# Editing a minibinder against an HTH Mu-type domain-containing protein

The target is an HTH Mu-type domain-containing protein from Enterobacteriaceae.

Target sequence: MVADKEWYTASELTGLPGLAGDKSSINRKANREDWMRRQKKGTRGVAFEFHISSFPTETQEALGGYAGNVEGNENNEIDLDALQKIIEAVEILVSQRRRTISANTKAKIIVLIYKSFKKQGVMDNSFINDVIELVA

Starting binder sequence: SEEEKEEERIIKLYTLIIGLAMIPVVSAEFINKIAKQLIKNGLTKEAKEVKKLFKEYVKKGGSNPSDFKKKLFKLVKNNDEAMDVVVDVLLQ

This is the structural model for those sequences.
């Protein structure tokens, strides 16, 4: 399960931490800061949605948390899905090298990335494949 | 030693690739942090290029984050100082 809602209307954002309590102030902020937006599909006229990536950090946290501060006690567990994805990505990159790298170096990379990343979504394999030849 | 420098470069490069692959969204906050840090390190030209790439990405509706990540990677892969900045922001 990953964050499933990324696009929000100004109405949905009112009163969230880090944002004003009225739509007009939110829309002004969105325009001033060039928030990423798209036209919302609907039968009731034209509305715009803003992408969560443009919001203040504390607003993102309130909507599902990319900044990771107090998400709760269930986060004590090792995230095996994330770890598997990281190991797979490392092995893909290593398999394309002409020269080997040591097991210790692979371990350092895996540990560093796992420790550093708070939220695990989908691994962007399209990006990895696009750049894999550039790292030979 | 030379072996240690090569190891550090490999770690940095793989961290950059996998770190970019794992971000779910390309946020304005992320890009602004990178640009600010590049300027602080005297890399003003690179900061302008990163912001230009992001403006183009936003103009296209943010529909292809993989393409943006590829262009950002290409921008910094041969510039160790710029790569350090992007890696440091990713690891925050």
């Amino acid at each position: 399960m990953v964050a499933d809602k990324e696009w929000y209307t100004a109405s949905e954002l009112t009163g969230l931490p880090g944002l004003a309590g009225d739509k007009s102030s939110i829309n002004r902020k969105a325009n001033r800061e060039d928030w990423m937006r798209r036209q919302k599909k609907g039968t009731r006229g034209v509305a715009f949605e803003f992408h969560i990536s443009s919001f203040p950090t504390e607003t993102q946290e309130a909507l599902g948390g990319y900044a990771g501060n107090v998400e709760g006690n269930e986060n004590n567990e090792i995230d095996l899905d994330a770890l598997q994805k990281i190991i797979e990505a490392v092995e893909i990159l290593v398999s394309q090298r002409r020269r080997t790298i040591s097991a210790n170096t692979k371990a350092k990379i895996i540990v560093l990335i796992y420790k550093s990343f708070k939220k695990q979504g989908v691994m962007d394999n399209s990006f990895i494949n696009d750049v894999i030849e550039l790292v030979a | 030693s030379e072996e240690e420098k090569e190891e550090e470069r490999i770690i940095k490069l793989y961290t950059l690739i996998i770190g970019l692959a794992m971000i779910p969204v390309v946020s304005a906050e992320f890009i602004n942090k990178i640009a600010k840090q590049l300027i602080k390190n005297g890399l003003t030209k690179e900061a302008k290029e990163v912001k230009k790439l992001f403006k183009e990405y936003v103009k296209k509706g943010g529909s292809n984050p993989s393409d943006f990540k590829k262009k950002l990677f290409k921008l910094v892969k041969n510039n160790d100082e710029a790569m350090d900045v992007v890696v440091d922001v990713l690891l925050q």

Every structure and every effect on binding described here is a computed prediction, not a measurement.

## Candidate 1

Problem: Explain what tyrosine in place of Glu29 does to the binder's predicted binding.

Solution: It enhances predicted binding. Glu29, in the binder's second helix, hydrogen-bonds to target Thr57, whereas tyrosine finds no lasting partner. The binder shifts, bringing its Ile17 and Leu20 against target Leu134 while giving up some other nonpolar contacts, so the benefit may be indirect. This candidate becomes the parent sequence.

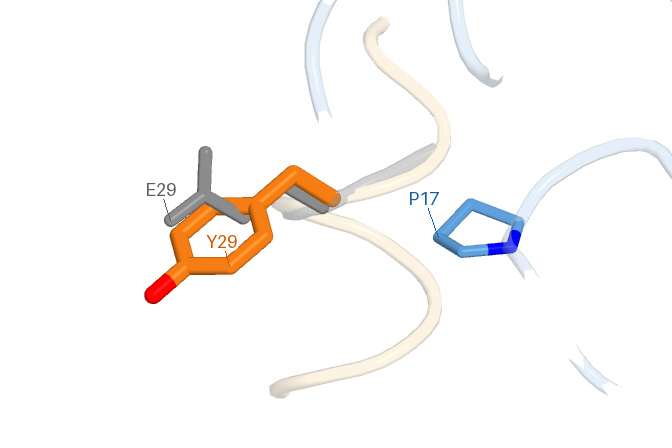
Tyrosine (orange) in place of binder Glu29 (gray), with target Pro17 (blue). In every panel, a dashed line is a polar contact in that particular model; the text counts only contacts that most of the models share.

## Candidate 2

Problem: Is binding lost with methionine in place of binder Ile10 and alanine in place of Phe73?

Solution: Yes, predicted binding declines sharply. In the parent sequence, Ile10 in the first helix rests on target Ile101 and Ile109, and Phe73 in the fourth meets target Leu134. The candidate cannot be placed reliably on the target. Losing hydrophobic packing is a plausible cause, but neither edit can be singled out, and both are dropped.

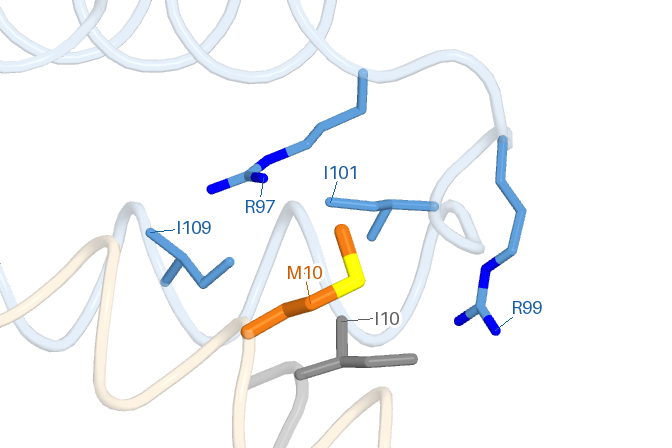
Methionine in place of binder Ile10, with target Arg97, Arg99, Ile101 and Ile109.

## Candidate 3

Problem: For the variant with arginine in place of binder Pro24 and tyrosine in place of Phe54, indicate the direction of any change in binding.

Solution: There is essentially no predicted change. Neither original residue holds a stable contact with the target. In a shifted pose, the loop arginine forms a salt bridge with target Asp124, and the third-helix tyrosine grazes target Ser53. Binder Leu20 leaves target Leu134, so gains and losses may cancel. The parent sequence stays.

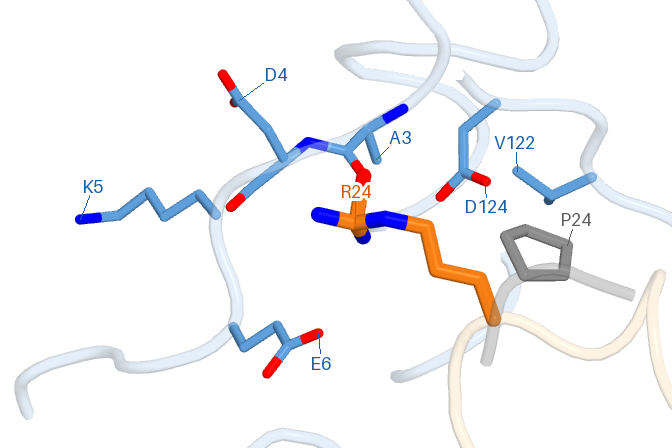
Arginine in place of binder Pro24, with target residues including Asp4, Glu6, Val122 and Asp124.

## Candidate 4

Problem: Does lysine in place of its Gly19 make this a weaker binder of the target?

Solution: Yes, it is predicted to be weaker. Gly19, in the first helix, has no regular partner, while lysine lies against target Ile113 and hydrogen-bonds to Ser116. The binder moves, however, and its Ile17 and Leu20 lose target Leu134. Making room for the side chain may cost more than the new bonds return. The edit is dropped.

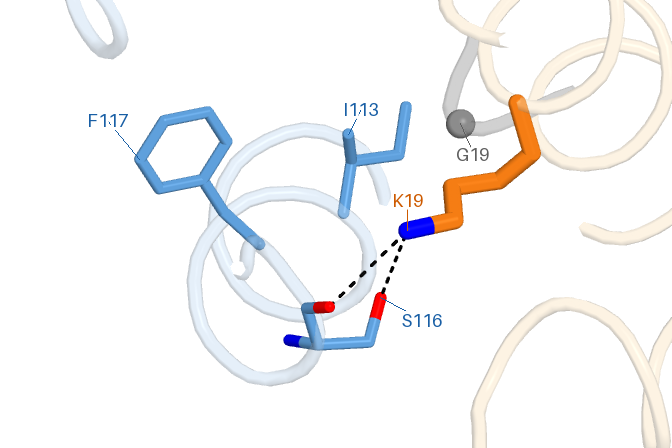
Lysine in place of binder Gly19, with target Ile113, Ser116 and Phe117.

## Candidate 5

Problem: Explain what aspartate in place of binder Tyr14 and alanine in place of Gln92 do to binding.

Solution: They greatly impair predicted binding. Tyr14, in the first helix, covers target Leu93 and Ile109, a nonpolar surface ill suited to a small charged group. In the altered pose, aspartate instead meets target Leu112 and pairs with Lys108, which loses its salt bridge to binder Glu7. The terminal alanine gives up a faint contact with target Gln120. Aspartate seems the likelier cause, though it is not tested alone. Neither edit is kept.

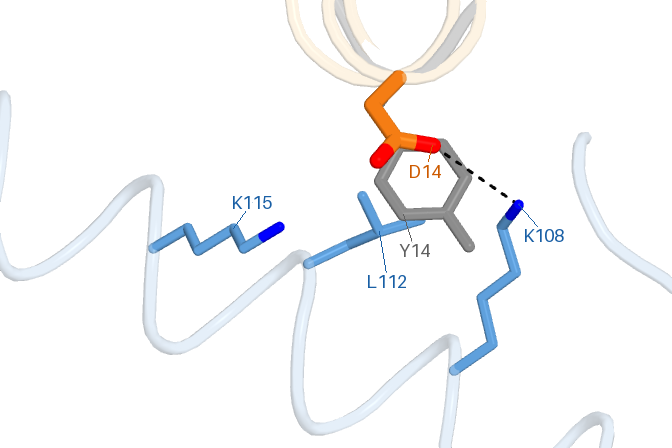
Aspartate in place of binder Tyr14, with target Lys108, Leu112 and Lys115.

## Candidate 6

Problem: Is binding lost with phenylalanine in place of binder Leu13?

Solution: No, a gain is predicted. Leu13, in the first helix, has no persistent contact in the parent sequence, and the larger ring only brushes target Val135. The gain may come from the binder resettling: its Tyr14 reaches target Val94 and Arg97, and its Ile18 reaches target Val90, although some packing elsewhere is lost. This candidate becomes the parent sequence.

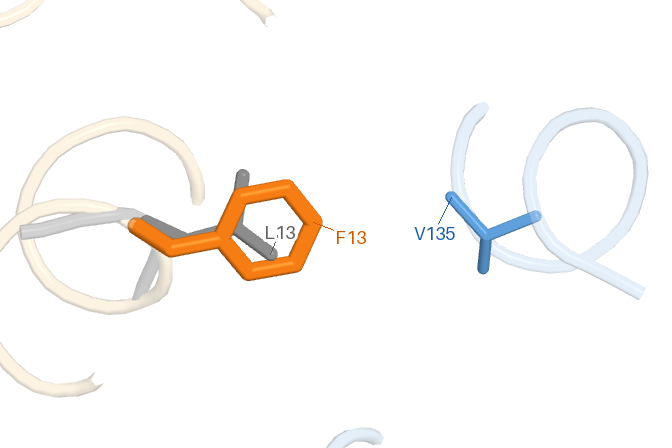
Phenylalanine in place of binder Leu13, with target Val135.

## Candidate 7

Problem: For the variant with tyrosine in place of binder Phe73, indicate the direction of any change in binding.

Solution: Steeply downward: predicted binding deteriorates. Phe73 nestles among target Phe127, Val131, Leu134 and Val135, of which tyrosine retains only Leu134. The binder shifts, and its Ala21 loses a backbone hydrogen bond to target Asp124. The added hydroxyl probably fits poorly in this hydrophobic patch. Phenylalanine stays.

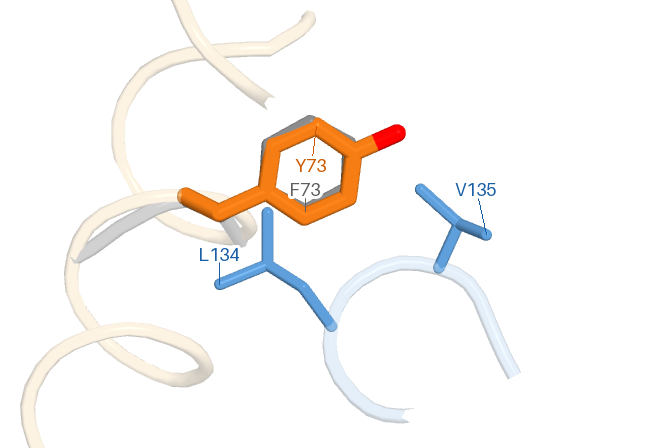
Tyrosine in place of binder Phe73, with target Leu134 and Val135.

## Candidate 8

Problem: Does isoleucine in place of its Gly19 make this a weaker binder?

Solution: Yes, much weaker in the prediction. Glycine just skims target Phe117, while isoleucine presses on target Ser116. The pose changes, separating binder Ser66 from target Asp124 and binder Phe73 from target Phe127. As with lysine, added bulk here appears to unseat the binder. The edit is discarded.

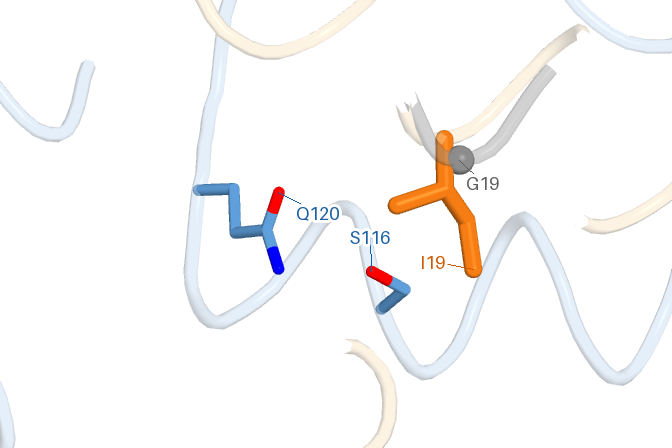
Isoleucine in place of binder Gly19, with target Ser116 and Gln120.

## Candidate 9

Problem: Explain what arginine in place of binder Lys69 and leucine in place of Phe73 do to binding.

Solution: They severely impair modelled binding. Lys69, in the fourth helix, forms a salt bridge with target Asp124 and leans on Phe127. Arginine pairs with target Asp130 instead as the binder shifts. Leucine, smaller than the ring it replaces, keeps only target Leu134. Either loss could matter, and neither edit is carried forward.

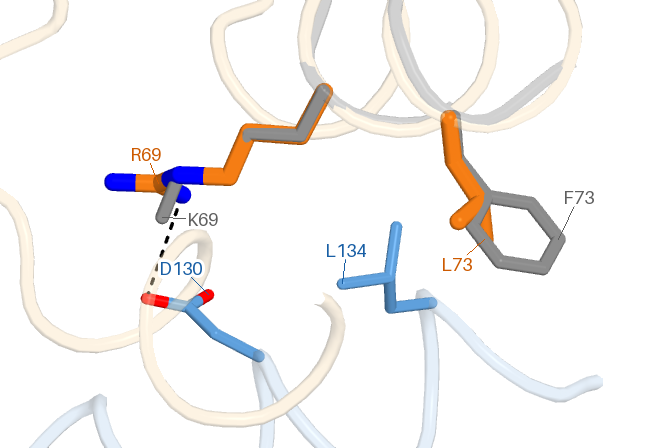
Leucine in place of binder Phe73 and arginine in place of Lys69, with target Asp130 and Leu134.

## Candidate 10

Problem: Is binding lost with aspartate in place of binder Glu7?

Solution: Yes, predicted binding declines. Glu7, early in the first helix, hydrogen-bonds to target Thr105 and forms a salt bridge with Lys108. Aspartate manages only a glancing contact with Thr105. It has the same charge but is one carbon shorter, which suggests that reach matters here. Glutamate stays.

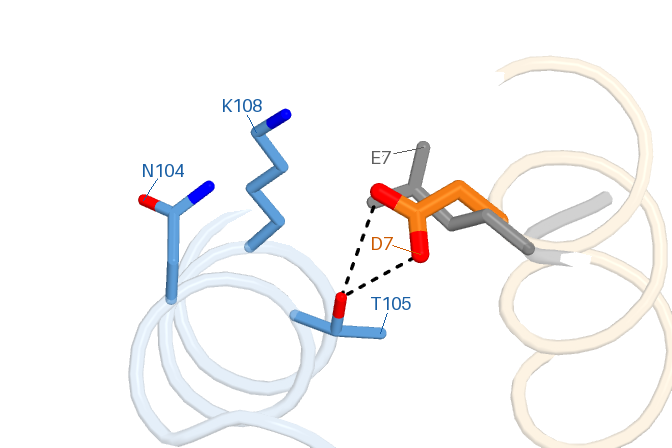
Aspartate in place of binder Glu7, with target Asn104, Thr105 and Lys108.

## Candidate 11

Problem: For the variant with leucine in place of binder Ile11, indicate the direction of any change in binding.

Solution: Downward: computed binding deteriorates greatly. Ile11, in the first helix, sits against target Lys108 and Ile109. Leucine keeps only Ile109, the pose moves, and binder Glu7 loses its salt bridge to Lys108. Isoleucine branches closer to the backbone, a shape that may help hold that lysine in position. The edit is dropped.

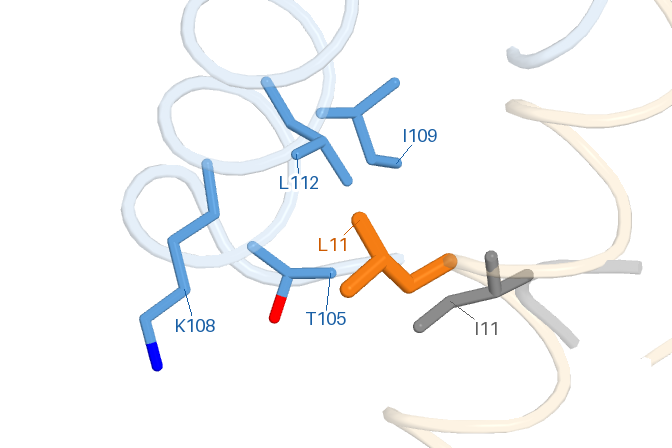
Leucine in place of binder Ile11, with target Thr105, Lys108, Ile109 and Leu112.

## Candidate 12

Problem: Does lysine in place of its Glu81 make this a weaker binder?

Solution: No, predicted binding is about the same. Neither side chain at this fifth-helix position engages the target consistently, which probably explains why reversing the charge matters so little. The parent sequence is retained.

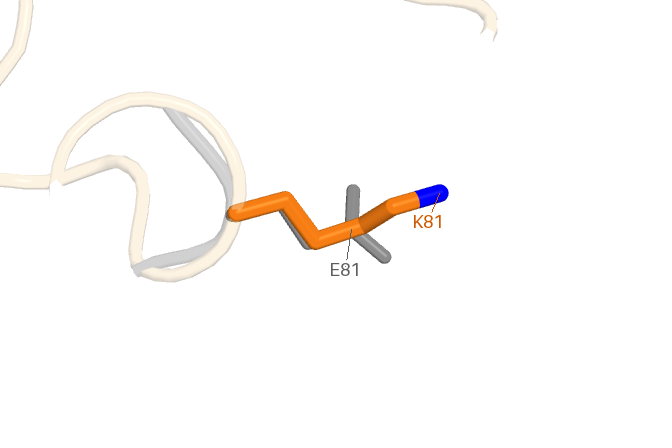
Lysine in place of binder Glu81, with no target residue near enough to be drawn.

## Candidate 13

Problem: Explain what leucine in place of binder Lys70 does to binding.

Solution: It leaves predicted binding roughly unchanged. Lys70, in the fourth helix, lies along target Asp130 and Leu134. Leucine keeps Asp130 and trades Leu134 for target Phe127 and Val131, while binder Lys77 picks up Leu134. The extra hydrophobic contact brings no clear benefit, for reasons the contacts do not reveal. The edit is not adopted.

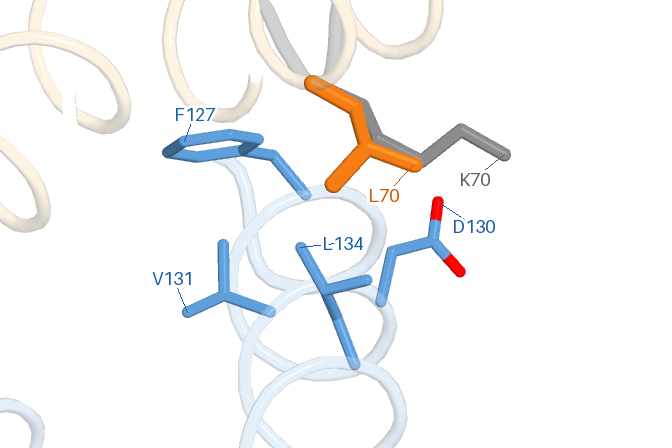
Leucine in place of binder Lys70, with target Phe127, Asp130, Val131 and Leu134.

## Candidate 14

Problem: Is binding lost with glycine in place of binder Ala21 and tyrosine in place of Val25?

Solution: Yes, predicted binding falls steeply. Glycine preserves Ala21's backbone hydrogen bond to target Asp124 but loses its packing against target Phe127 and Ile128. Binder loop position 25 has no settled contact before or after. Removing the methyl group may leave a gap or loosen the first helix, though tyrosine could also contribute. Both edits are dropped.

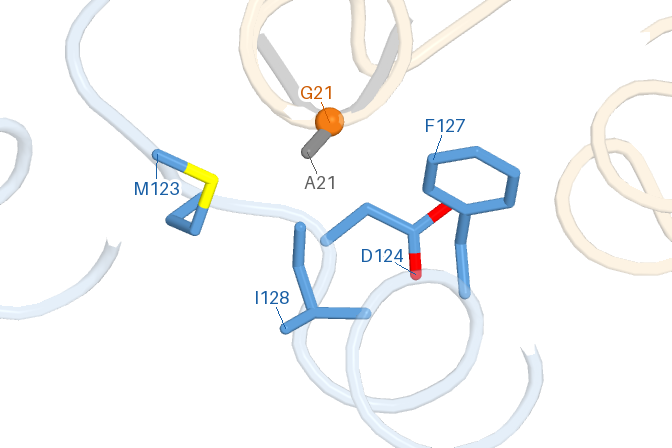
Glycine in place of binder Ala21, with target Met123, Asp124, Phe127 and Ile128.

## Candidate 15

Problem: For the variant with leucine in place of binder Ile18 and isoleucine in place of Val26, indicate the direction of any change in binding.

Solution: Upward: predicted binding improves. In the first helix, leucine keeps target Leu93, Ile113 and Met123 but releases Ala89 and Val90. Binder loop position 26 has no stable partner with either residue. Elsewhere, binder Thr15 gains target Ile113 and binder Leu91 gains target Phe117. The surfaces may fit together better, but the credit cannot be assigned to one edit. Both enter the parent sequence.

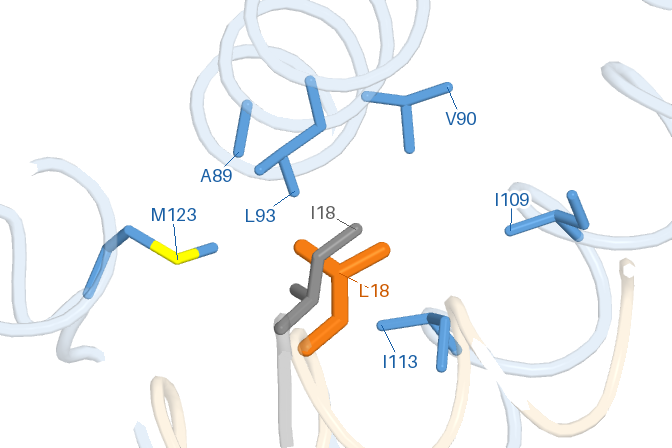
Leucine in place of binder Ile18, with target Ala89, Val90, Leu93, Ile109, Ile113 and Met123.

## Candidate 16

Problem: Do leucine in place of its Tyr14 and glutamine in place of its Lys69 make this a weaker binder?

Solution: Yes, it is expected to be far weaker. Tyr14 spans target Leu93, Val94, Arg97, Ile101 and Ile109, and Lys69 pairs with target Asp124. Leucine offers less surface, and neutral glutamine cannot form a salt bridge. Either might be responsible, but no trustworthy arrangement of the complex emerges to examine. Neither edit is kept.

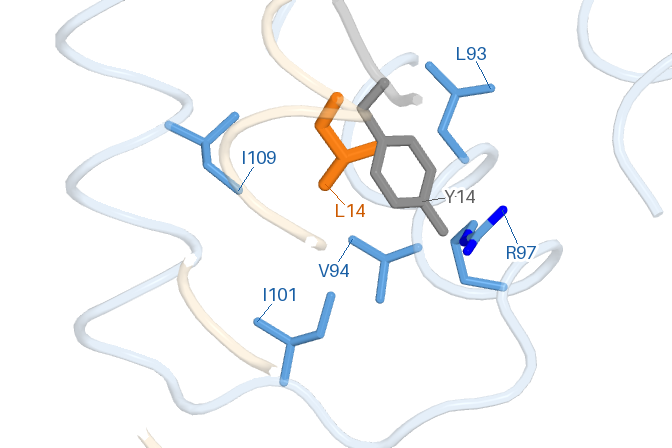
Leucine in place of binder Tyr14, with target Leu93, Val94, Arg97, Ile101 and Ile109.

## Candidate 17

Problem: Explain what aspartate in place of binder Gly19 does to binding.

Solution: It greatly impairs predicted binding. A light touch on target Phe117 gives way to a hydrogen bond with target Ser116, but the binder shifts: its Leu18 loses target Met123 and its Met22 loses target Ile86. Positive, nonpolar and negative replacements all fare worse than glycine, which points to a lack of room. Glycine stays.

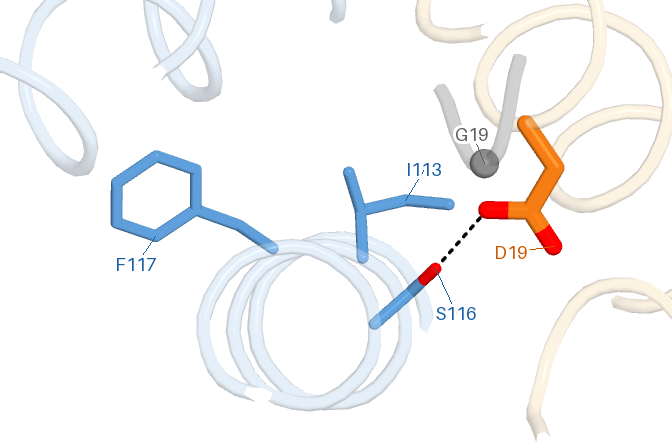
Aspartate in place of binder Gly19, with target Ile113, Ser116 and Phe117.

## What this target wants from a binder

Candidate 15 is the best design overall and is predicted to bind far better than the start. It carries phenylalanine in place of Leu13, leucine in place of Ile18, isoleucine in place of Val26 and tyrosine in place of Glu29.

Final sequence: SEEEKEEERIIKFYTLILGLAMIPVISAYFINKIAKQLIKNGLTKEAKEVKKLFKEYVKKGGSNPSDFKKKLFKLVKNNDEAMDVVVDVLLQ

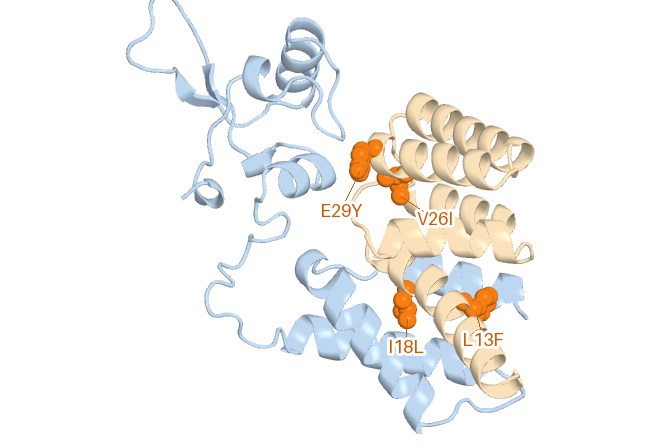
The final complex, with the target pale blue, the binder pale orange and the side chains that differ from the start as orange spheres.

The predictions favor a closely fitted hydrophobic face built mainly from the binder's first and fourth helices. Single edits support isoleucine at 11, against target Lys108 and Ile109, and phenylalanine at 73, against target Phe127, Val131, Leu134 and Val135. They also support glycine at 19 and the long acidic side chain of glutamate at 7. Phenylalanine at 13 and tyrosine at 29 help with little direct contact, perhaps by adjusting the pose.

Paired edits suggest, less firmly, a broad aromatic ring at binder position 14, leucine at 18, alanine at 21, and lysine at 69 to pair with target Asp124.

The predictions disfavor adding bulk at binder position 19, a hydroxyl at 73, a shorter acid at 7 or different branching at 11. They tend to reward keeping the existing fit over adding a hydrogen bond or salt bridge that disturbs it.